# Substitutions in a minibinder against a cyclic nucleotide-binding domain-containing protein

The target was a cyclic nucleotide-binding domain-containing protein from Planctomycetota.

Target sequence: MGEEGLLGRTYKDGDVIVAEGTESREMYVVQSGKVKVVKGGGNKETVLAVLNAGDIFGEMSLLDAKPRSATVKALGDARVLAIDHEMFLKRVRVDPMLALRVLRQMGQRIRMLNTKLSTTIDRLDTVPEELIELKKYLQAHDGA

Starting binder sequence: SEELLEEVKEGQKDIAKNITKFLNGLRPASEDDEGWSDYLIIKAEYEKVMKKLNEVFDKRIKEIEELMQ

In silico complex, binder last:
Amino acid sequence: MGEEGLLGRTYKDGDVIVAEGTESREMYVVQSGKVKVVKGGGNKETVLAVLNAGDIFGEMSLLDAKPRSATVKALGDARVLAIDHEMFLKRVRVDPMLALRVLRQMGQRIRMLNTKLSTTIDRLDTVPEELIELKKYLQAHDGA
Amino acid sequence: SEELLEEVKEGQKDIAKNITKFLNGLRPASEDDEGWSDYLIIKAEYEKVMKKLNEVFDKRIKEIEELMQ
């Protein structure tokens, strides 16, 4: 109900929605299409996650103005709503389900993180890059 | 290895800190505020998320520690 009353900005494939290293106190809601969370630059960009309509990102930066630890790009045509700190607080007062959706999504990401941890532990002695990938994964959870 | 254990522990602390800041940013100034009952519902969900976080990390930290022995 609340999200349908506000229309986000449209993006074309490859458009940068959030750039790694920038500072802002916004979270985002994917209203349609897909986005990808990526880390690294130049020729070594790593895709950490693909998010779909209904998914939320950047929520961990809502309260802290930290540099973004990952870049988010549109994957195909996408519509994405930006919600800043003040708007978020106003919306939660009218629609507490927004806050519950954010927390439930954090729970889902914790379950996905369990899978990544298990994979990394299973490969302790074979690939030094698994530790690097785990570190990137943990950082993206902190600041996409 | 020792490096993996440190990365996992640091990750747990960072994630827990951020989820807790999210909850604290939603707390009304007074229990008389209209939003207090909604805040309590949100807080209950936060507690479920924190419990799951700790369960996942405690399990994986114990596994890493056992492998190091």

All structures and binding outcomes here were computed, not measured.

## Design 1: p.Asp38Asn

Asp38, in the binder's second helix, lay against target Pro96 and was changed to asparagine. The variant's predicted engagement with the target intensified greatly. Asn38 kept the Pro96 contact and hydrogen-bonded to the backbone of target Val92 and Arg93, while binder Ile42 also reached Pro96. Removing a negative charge beside backbone carbonyls probably helped. This design became the template, the running best on which further substitutions were made.

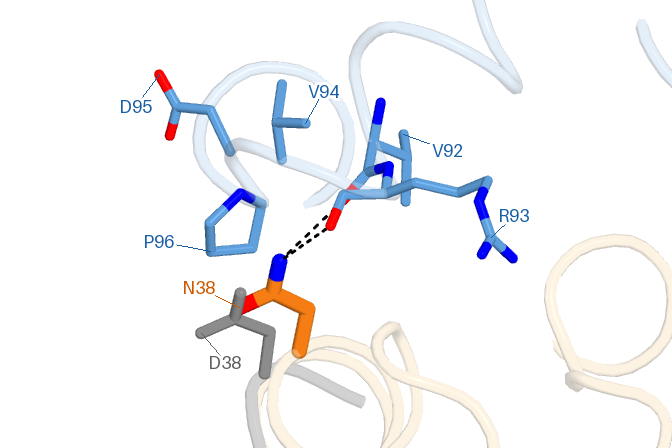
The p.Asp38Asn site, with the old side chain in gray, the new one in orange and target residues Val92 to Pro96 in blue. The close-ups each come from a single predicted structure, whose polar contacts are dashed; the description keeps to bonds found in a majority of the models.

## Design 2: p.Phe22Trp

Phe22, in the binder's first helix, sat among target Leu63, Phe88, Ala99, Val102, Leu103 and Met106. Replacing it with tryptophan was predicted to be a strongly affinity-reducing change. No reliable complex emerged, possibly because this hydrophobic pocket had no room for the larger ring.

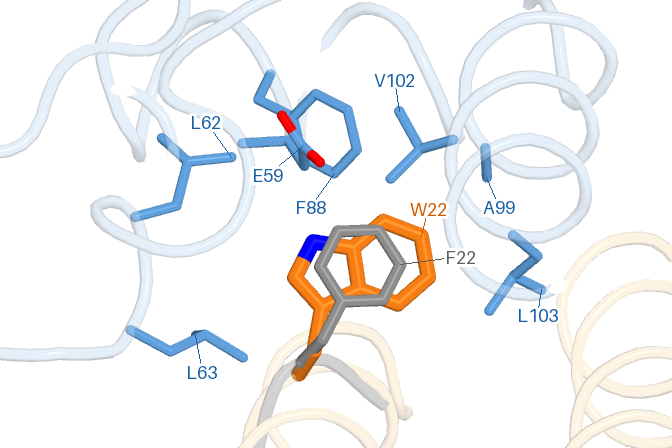
The p.Phe22Trp site with target residues including Leu63, Phe88, Val102 and Leu103.

## Design 3: p.Ile41Phe

Binder Ile41 touched target Leu100 from the second helix. Putting phenylalanine there was expected to make binding much weaker than the template's. The variant could not be placed with confidence. Both side chains are hydrophobic, so size or shape was the likelier problem.

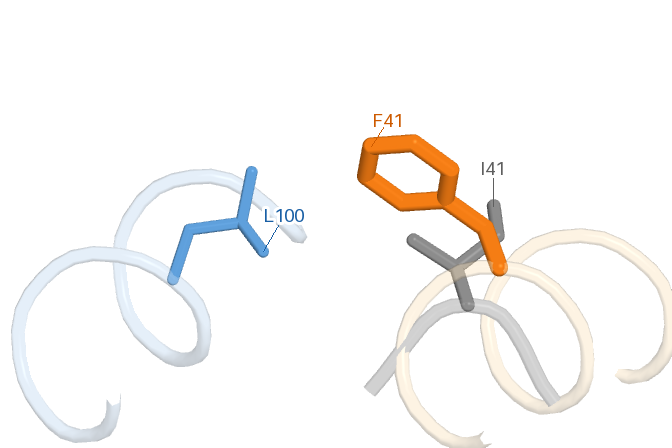
The p.Ile41Phe substitution beside target Leu100.

## Design 4: p.Arg60Met

Arg60, in the binder's second helix, hydrogen-bonded to target Asn114 and lay along Leu117, Ser118 and Ile121. Bearing methionine instead, the binder was predicted to bind far less strongly. Its position on the target became uncertain. Methionine can mimic arginine's aliphatic stem but not its charged, hydrogen-bonding tip, which suggested that the tip mattered.

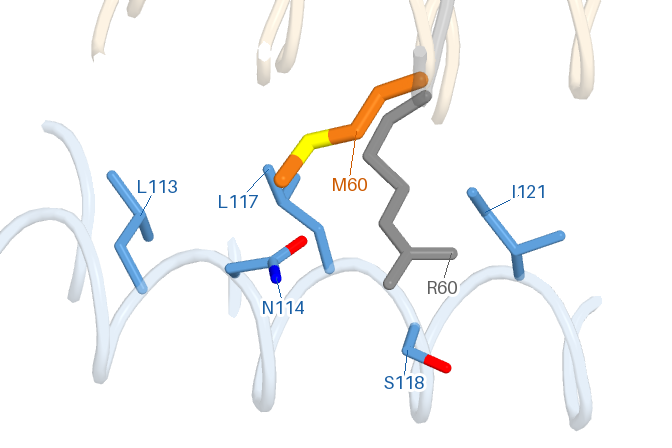
The p.Arg60Met variant laid onto the template's pose, near target Asn114, Leu117, Ser118 and Ile121.

## Design 5: p.Ile64Phe

Toward the end of the second helix, binder Ile64 rested on target Ile121. Following its replacement with phenylalanine, the binder was modelled as binding much more weakly. There was no dependable arrangement to inspect, but a rigid ring may have crowded the opposing target helix.

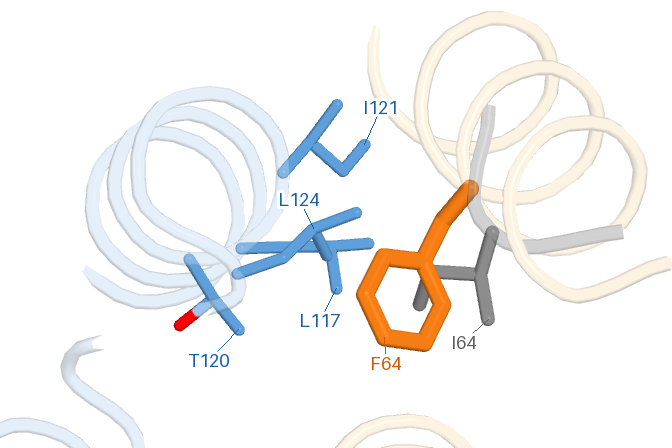
The p.Ile64Phe site with target Leu117, Thr120, Ile121 and Leu124.

## Design 6: p.Ile15Arg

Ile15, in the binder's first helix, contacted target His141 and was exchanged for arginine. Computed engagement with the target faded sharply. The prediction settled on no clear binding mode, perhaps because a long, charged side chain was hard to accommodate in place of a compact hydrophobic one.

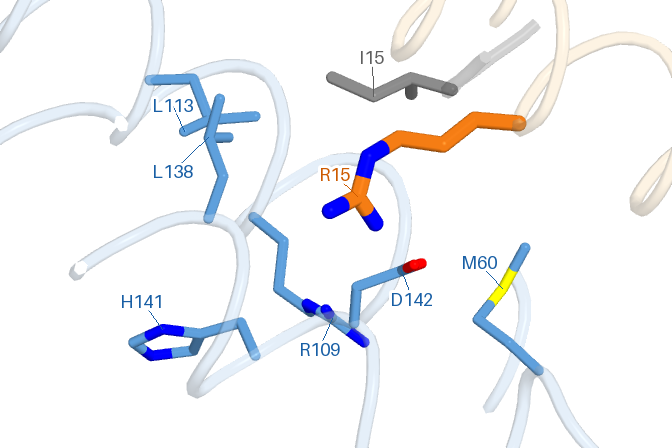
The p.Ile15Arg site with target residues including Met60, Arg109, Leu113 and His141.

## Design 7: p.Leu26Gln

Binder Leu26, in the first helix, met target Leu63 and Phe88, which also lined the pocket around binder Phe22. Glutamine at this position was a strongly affinity-reducing change in the prediction. Its contacts could not be assigned reliably. A polar amide was probably a poor cover for this nonpolar patch.

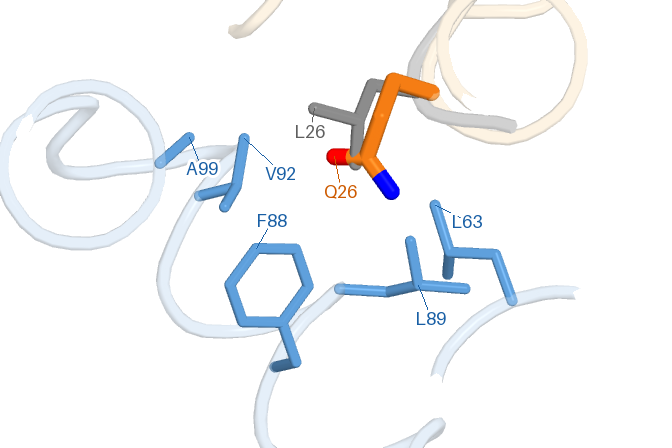
The p.Leu26Gln variant superimposed on the template's pose, near target Leu63, Phe88 and Val92.

## Design 8: p.Glu45Gly

Glu45, in the binder's second helix, lay against target Leu100, Leu103 and Arg104 and formed a salt bridge with that arginine. Introducing glycine was expected to make binding far weaker. No trustworthy complex was obtained. Glycine removed the side chain responsible for those contacts and may also have loosened the helix.

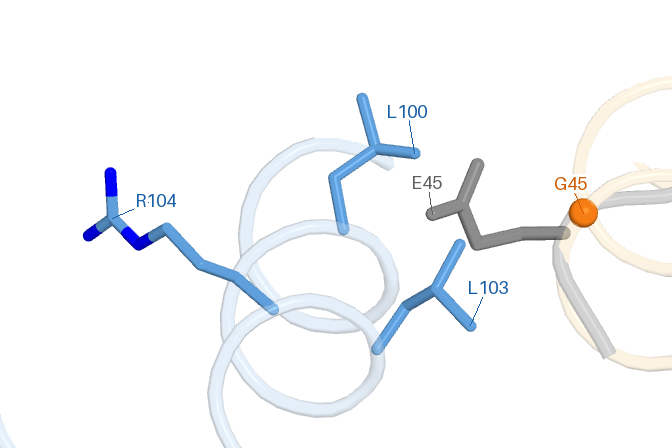
The p.Glu45Gly site facing target Leu100, Leu103 and Arg104.

## Design 9: p.Phe22Lys

This design returned to binder Phe22, enclosed by target Leu63, Phe88, Ala99, Val102, Leu103 and Met106. Bearing lysine there, the binder was computed to bind much less strongly. It found no convincing placement. Losing the ring and bringing a charge into a hydrophobic pocket were both likely to be costly.

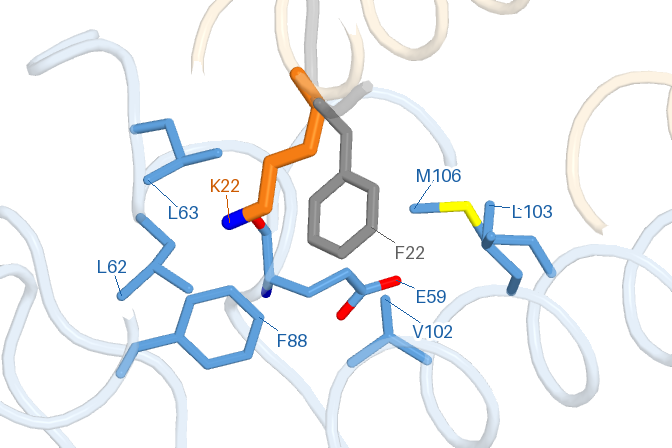
The p.Phe22Lys variant laid onto the template's pose, near target Leu63, Phe88, Leu103 and Met106.

## Design 10: p.Leu53Phe

Binder Leu53 leaned on target Ile110 from the second helix. Following the change to phenylalanine, the binder was predicted to bind far more weakly. Phe53 still touched Ile110, so the contacts did not explain the loss. The template continued to carry p.Asp38Asn alone.

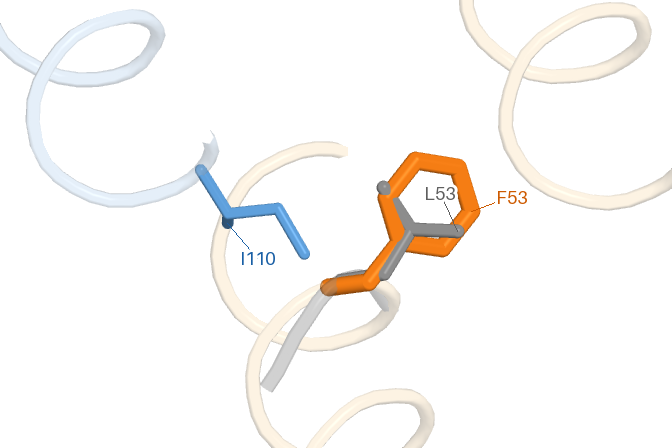
The p.Leu53Phe substitution beside target Ile110.

## Design 11: p.Glu7Leu

Glu7, early in the binder's first helix, touched target Leu131 and Lys135 and was replaced with leucine. The variant's modelled engagement with the target intensified. Leu7 retained those neighbours and added target Leu134 and Leu138, while binder Leu4 gained a contact with target Ile121. A nonpolar side chain probably suited this leucine-rich surface better than a carboxylate did. This design, carrying p.Glu7Leu and p.Asp38Asn, became the template.

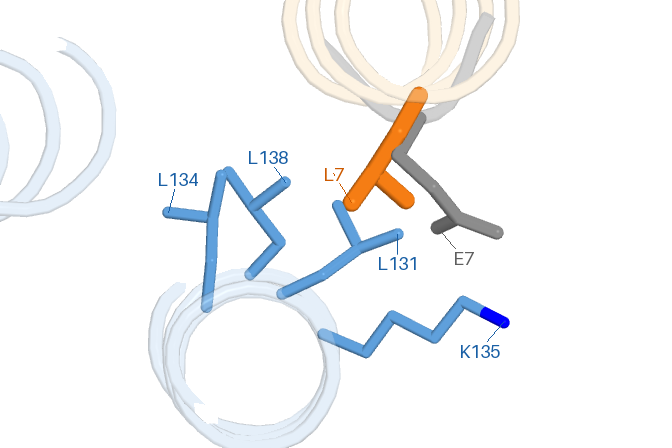
The p.Glu7Leu site with target Leu131, Leu134, Lys135 and Leu138.

## Design 12: p.Arg60Phe

In the new template, binder Arg60 still hydrogen-bonded to target Asn114 and contacted Leu117, Ser118 and Ile121. Substituting phenylalanine was computed to reduce affinity severely. The binding geometry was left unresolved. As with methionine, hydrophobic bulk apparently could not stand in for arginine's polar end.

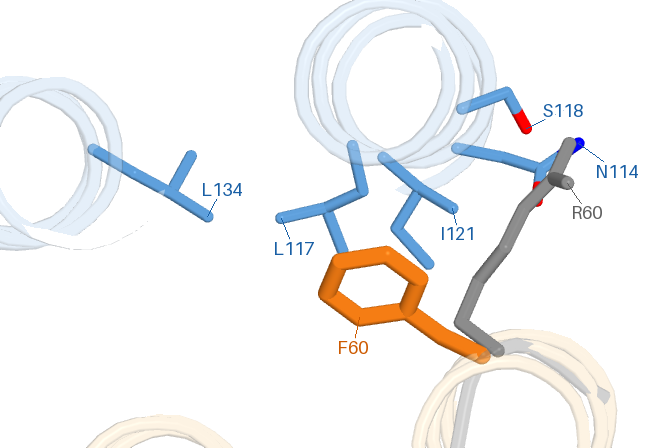
The p.Arg60Phe site with target Asn114, Leu117, Ser118, Ile121 and Leu134.

## Design 13: p.Asn38Phe

Binder Asn38 hydrogen-bonded to the backbone of target Val92 and Arg93 and touched Pro96. Placing phenylalanine there was expected to make binding little different. Phe38 lay against target Arg93, Val94 and Pro96, and binder Ile15 picked up a contact with target His141. The hydrogen bonds therefore seemed dispensable, perhaps because packing made up for them. The template kept Asn38.

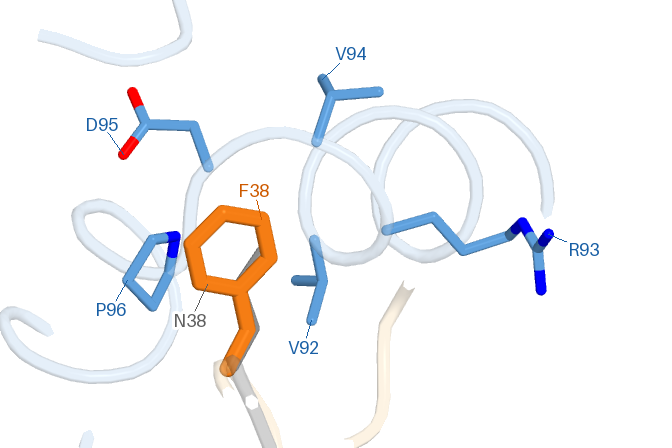
The p.Asn38Phe substitution alongside target Val92 to Pro96.

## Design 14: p.Tyr46Asp

Tyr46, in the binder's second helix, contacted target Leu103. Bearing aspartate in its place, the binder was predicted to bind far less strongly. No well-defined complex resulted. The short, charged side chain probably removed cover from Leu103 and may have disturbed the binder's own packing.

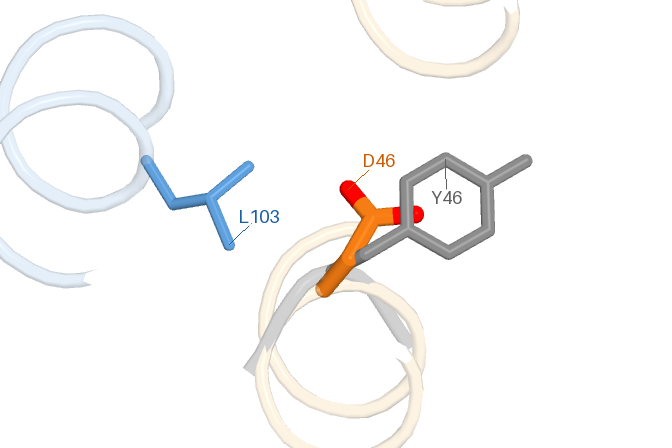
The p.Tyr46Asp substitution next to target Leu103.

## Design 15: p.Lys52Glu

Binder Lys52, in the second helix, lay against target Arg111. Following charge reversal to glutamate, the binder was predicted to bind about as strongly as before. Glu52 kept the contact and formed a salt bridge with Arg111, but binder Leu4 lost target Ile121 and binder Val8 lost target Leu117. Those losses may have offset the bridge, or the bridge may have been worth little in water. The substitution was not carried forward.

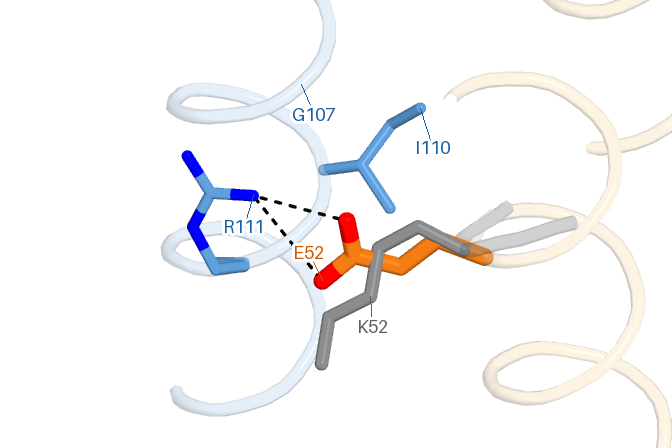
The p.Lys52Glu site with target Gly107, Ile110 and Arg111.

## Design 16: p.Glu45Phe

Binder Glu45, which touched target Leu100 and Leu103 and paired with Arg104, was changed to phenylalanine. Predicted engagement with the target faded markedly. The variant had no credible docked position. Phenylalanine offered Arg104 no polar partner, which may have outweighed any packing against the leucines.

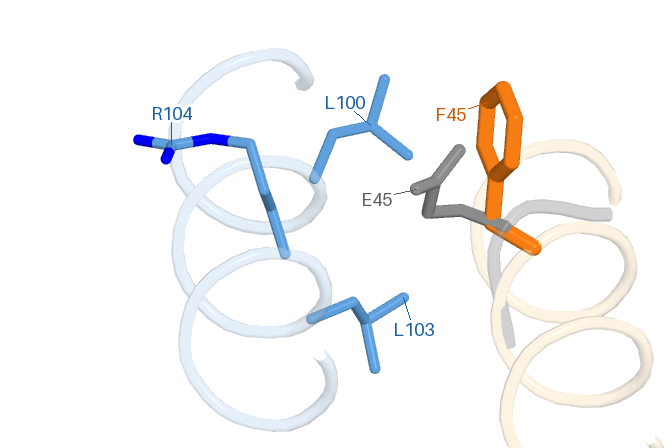
The p.Glu45Phe substitution near target Leu100, Leu103 and Arg104.

## Design 17: p.Glu45Tyr

Tyrosine next replaced binder Glu45, with its salt bridge to target Arg104 and its contacts with Leu100 and Leu103. This was modelled as a roughly affinity-neutral change. Tyr45 touched the same target residues without the salt bridge. Binder Ile42 gained target Leu100, whereas binder Leu4 and Tyr46 lost target Ile121 and Leu103, respectively. The contrast with phenylalanine suggested that a polar tip mattered, although no hydrogen bond from the hydroxyl appeared at the interface. The template kept Glu45.

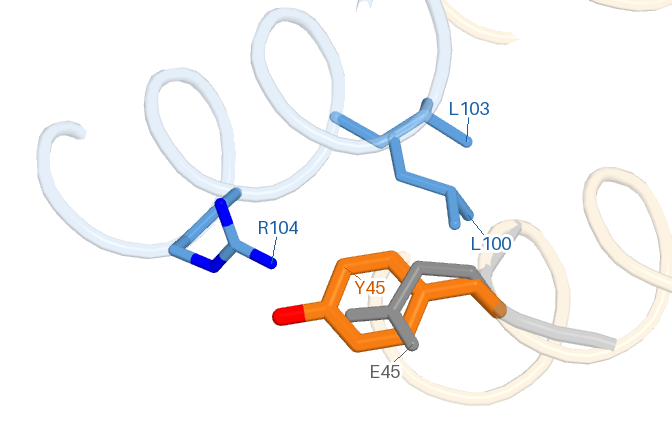
The p.Glu45Tyr site with target Leu100, Leu103 and Arg104.

## Design 18: p.Ile42Arg

Ile42, in the binder's second helix, sat against target Pro96 and Ala99. Introducing arginine was expected to make binding much weaker. The modelled complex was too uncertain to interpret. A long, charged side chain probably fitted poorly against these small nonpolar residues.

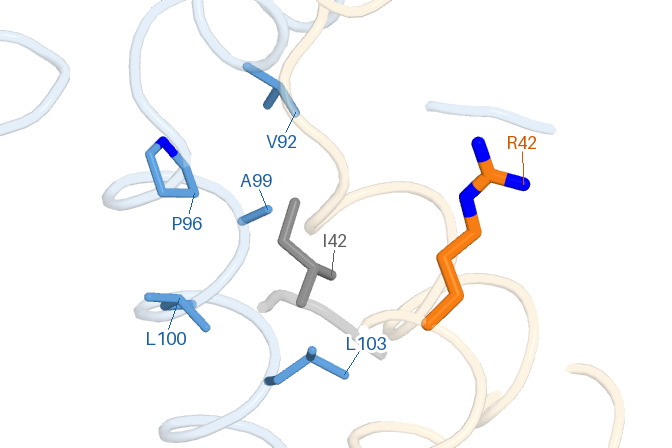
The p.Ile42Arg variant overlaid on the template's pose, near target Pro96, Ala99 and Leu100.

## Design 19: p.Asn38Val

Binder Asn38 touched target Pro96 and hydrogen-bonded to the Val92 and Arg93 backbone. Bearing valine there, the binder bound with essentially unchanged predicted strength. Val38 contacted target Arg93, Val94 and Pro96, and binder Ile41 also reached Pro96. Binder Val8 lost target Leu117, and binder Glu34 lost its salt bridge to target Arg93. Since asparagine, phenylalanine and valine fared alike, the gain at this position probably came mostly from removing aspartate's charge. The template was retained.

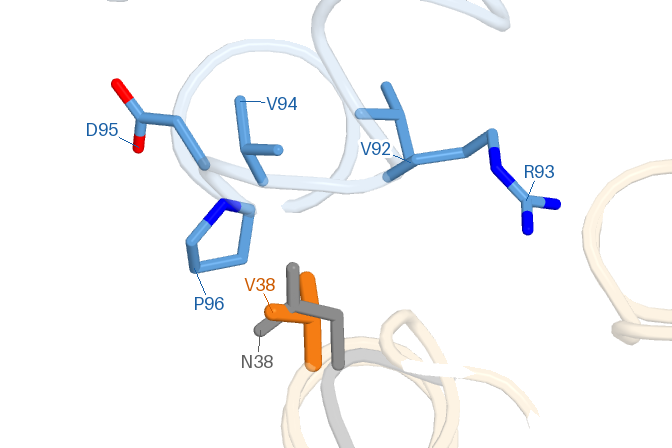
The p.Asn38Val substitution alongside target Val92 to Pro96.

## Final template: p.Glu7Leu with p.Asp38Asn

Design 11 was the best overall, with a confidently modelled interface and far better predicted binding than the starting binder.

Final binder sequence: SEELLELVKEGQKDIAKNITKFLNGLRPASEDDEGWSNYLIIKAEYEKVMKKLNEVFDKRIKEIEELMQ

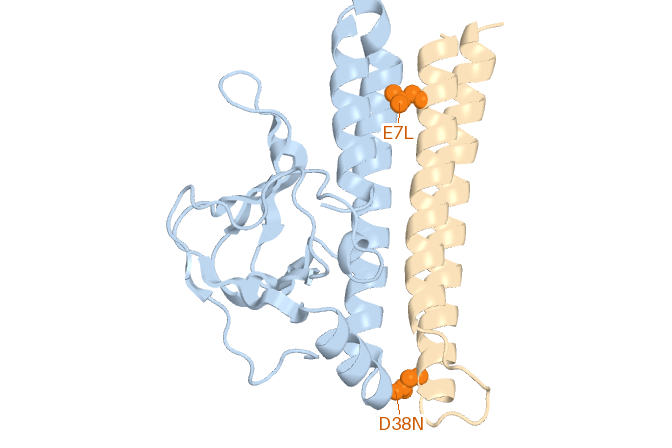
The whole final complex, with the target in pale blue, the binder in pale orange and the Leu7 and Asn38 side chains as orange spheres.

## What the predictions favored

The predictions favored a binder whose helices covered the target's hydrophobic patches with side chains of matching size. On the first helix, that meant Phe22 and Leu26 at the pocket around target Leu63 and Phe88, leucine at position 7 against target Leu131, Leu134 and Leu138, and isoleucine over arginine at position 15. On the second, it meant Ile41, Ile42 and Tyr46 along target Pro96 to Leu103, with Leu53 on target Ile110 and Ile64 on target Ile121.

Polar groups were preferred at particular binder positions: arginine at 60, reaching target Asn114, and glutamate or tyrosine at 45, beside target Arg104. Position 38 accepted uncharged side chains of quite different shapes, and position 52 tolerated either charge.

The changes the predictions disfavored were aspartate at binder position 38, charged or polar replacements at 15, 22, 26, 42 and 46, a larger ring at 22, phenylalanine at 41, 53 or 64, and loss of the polar tip at 45 or 60.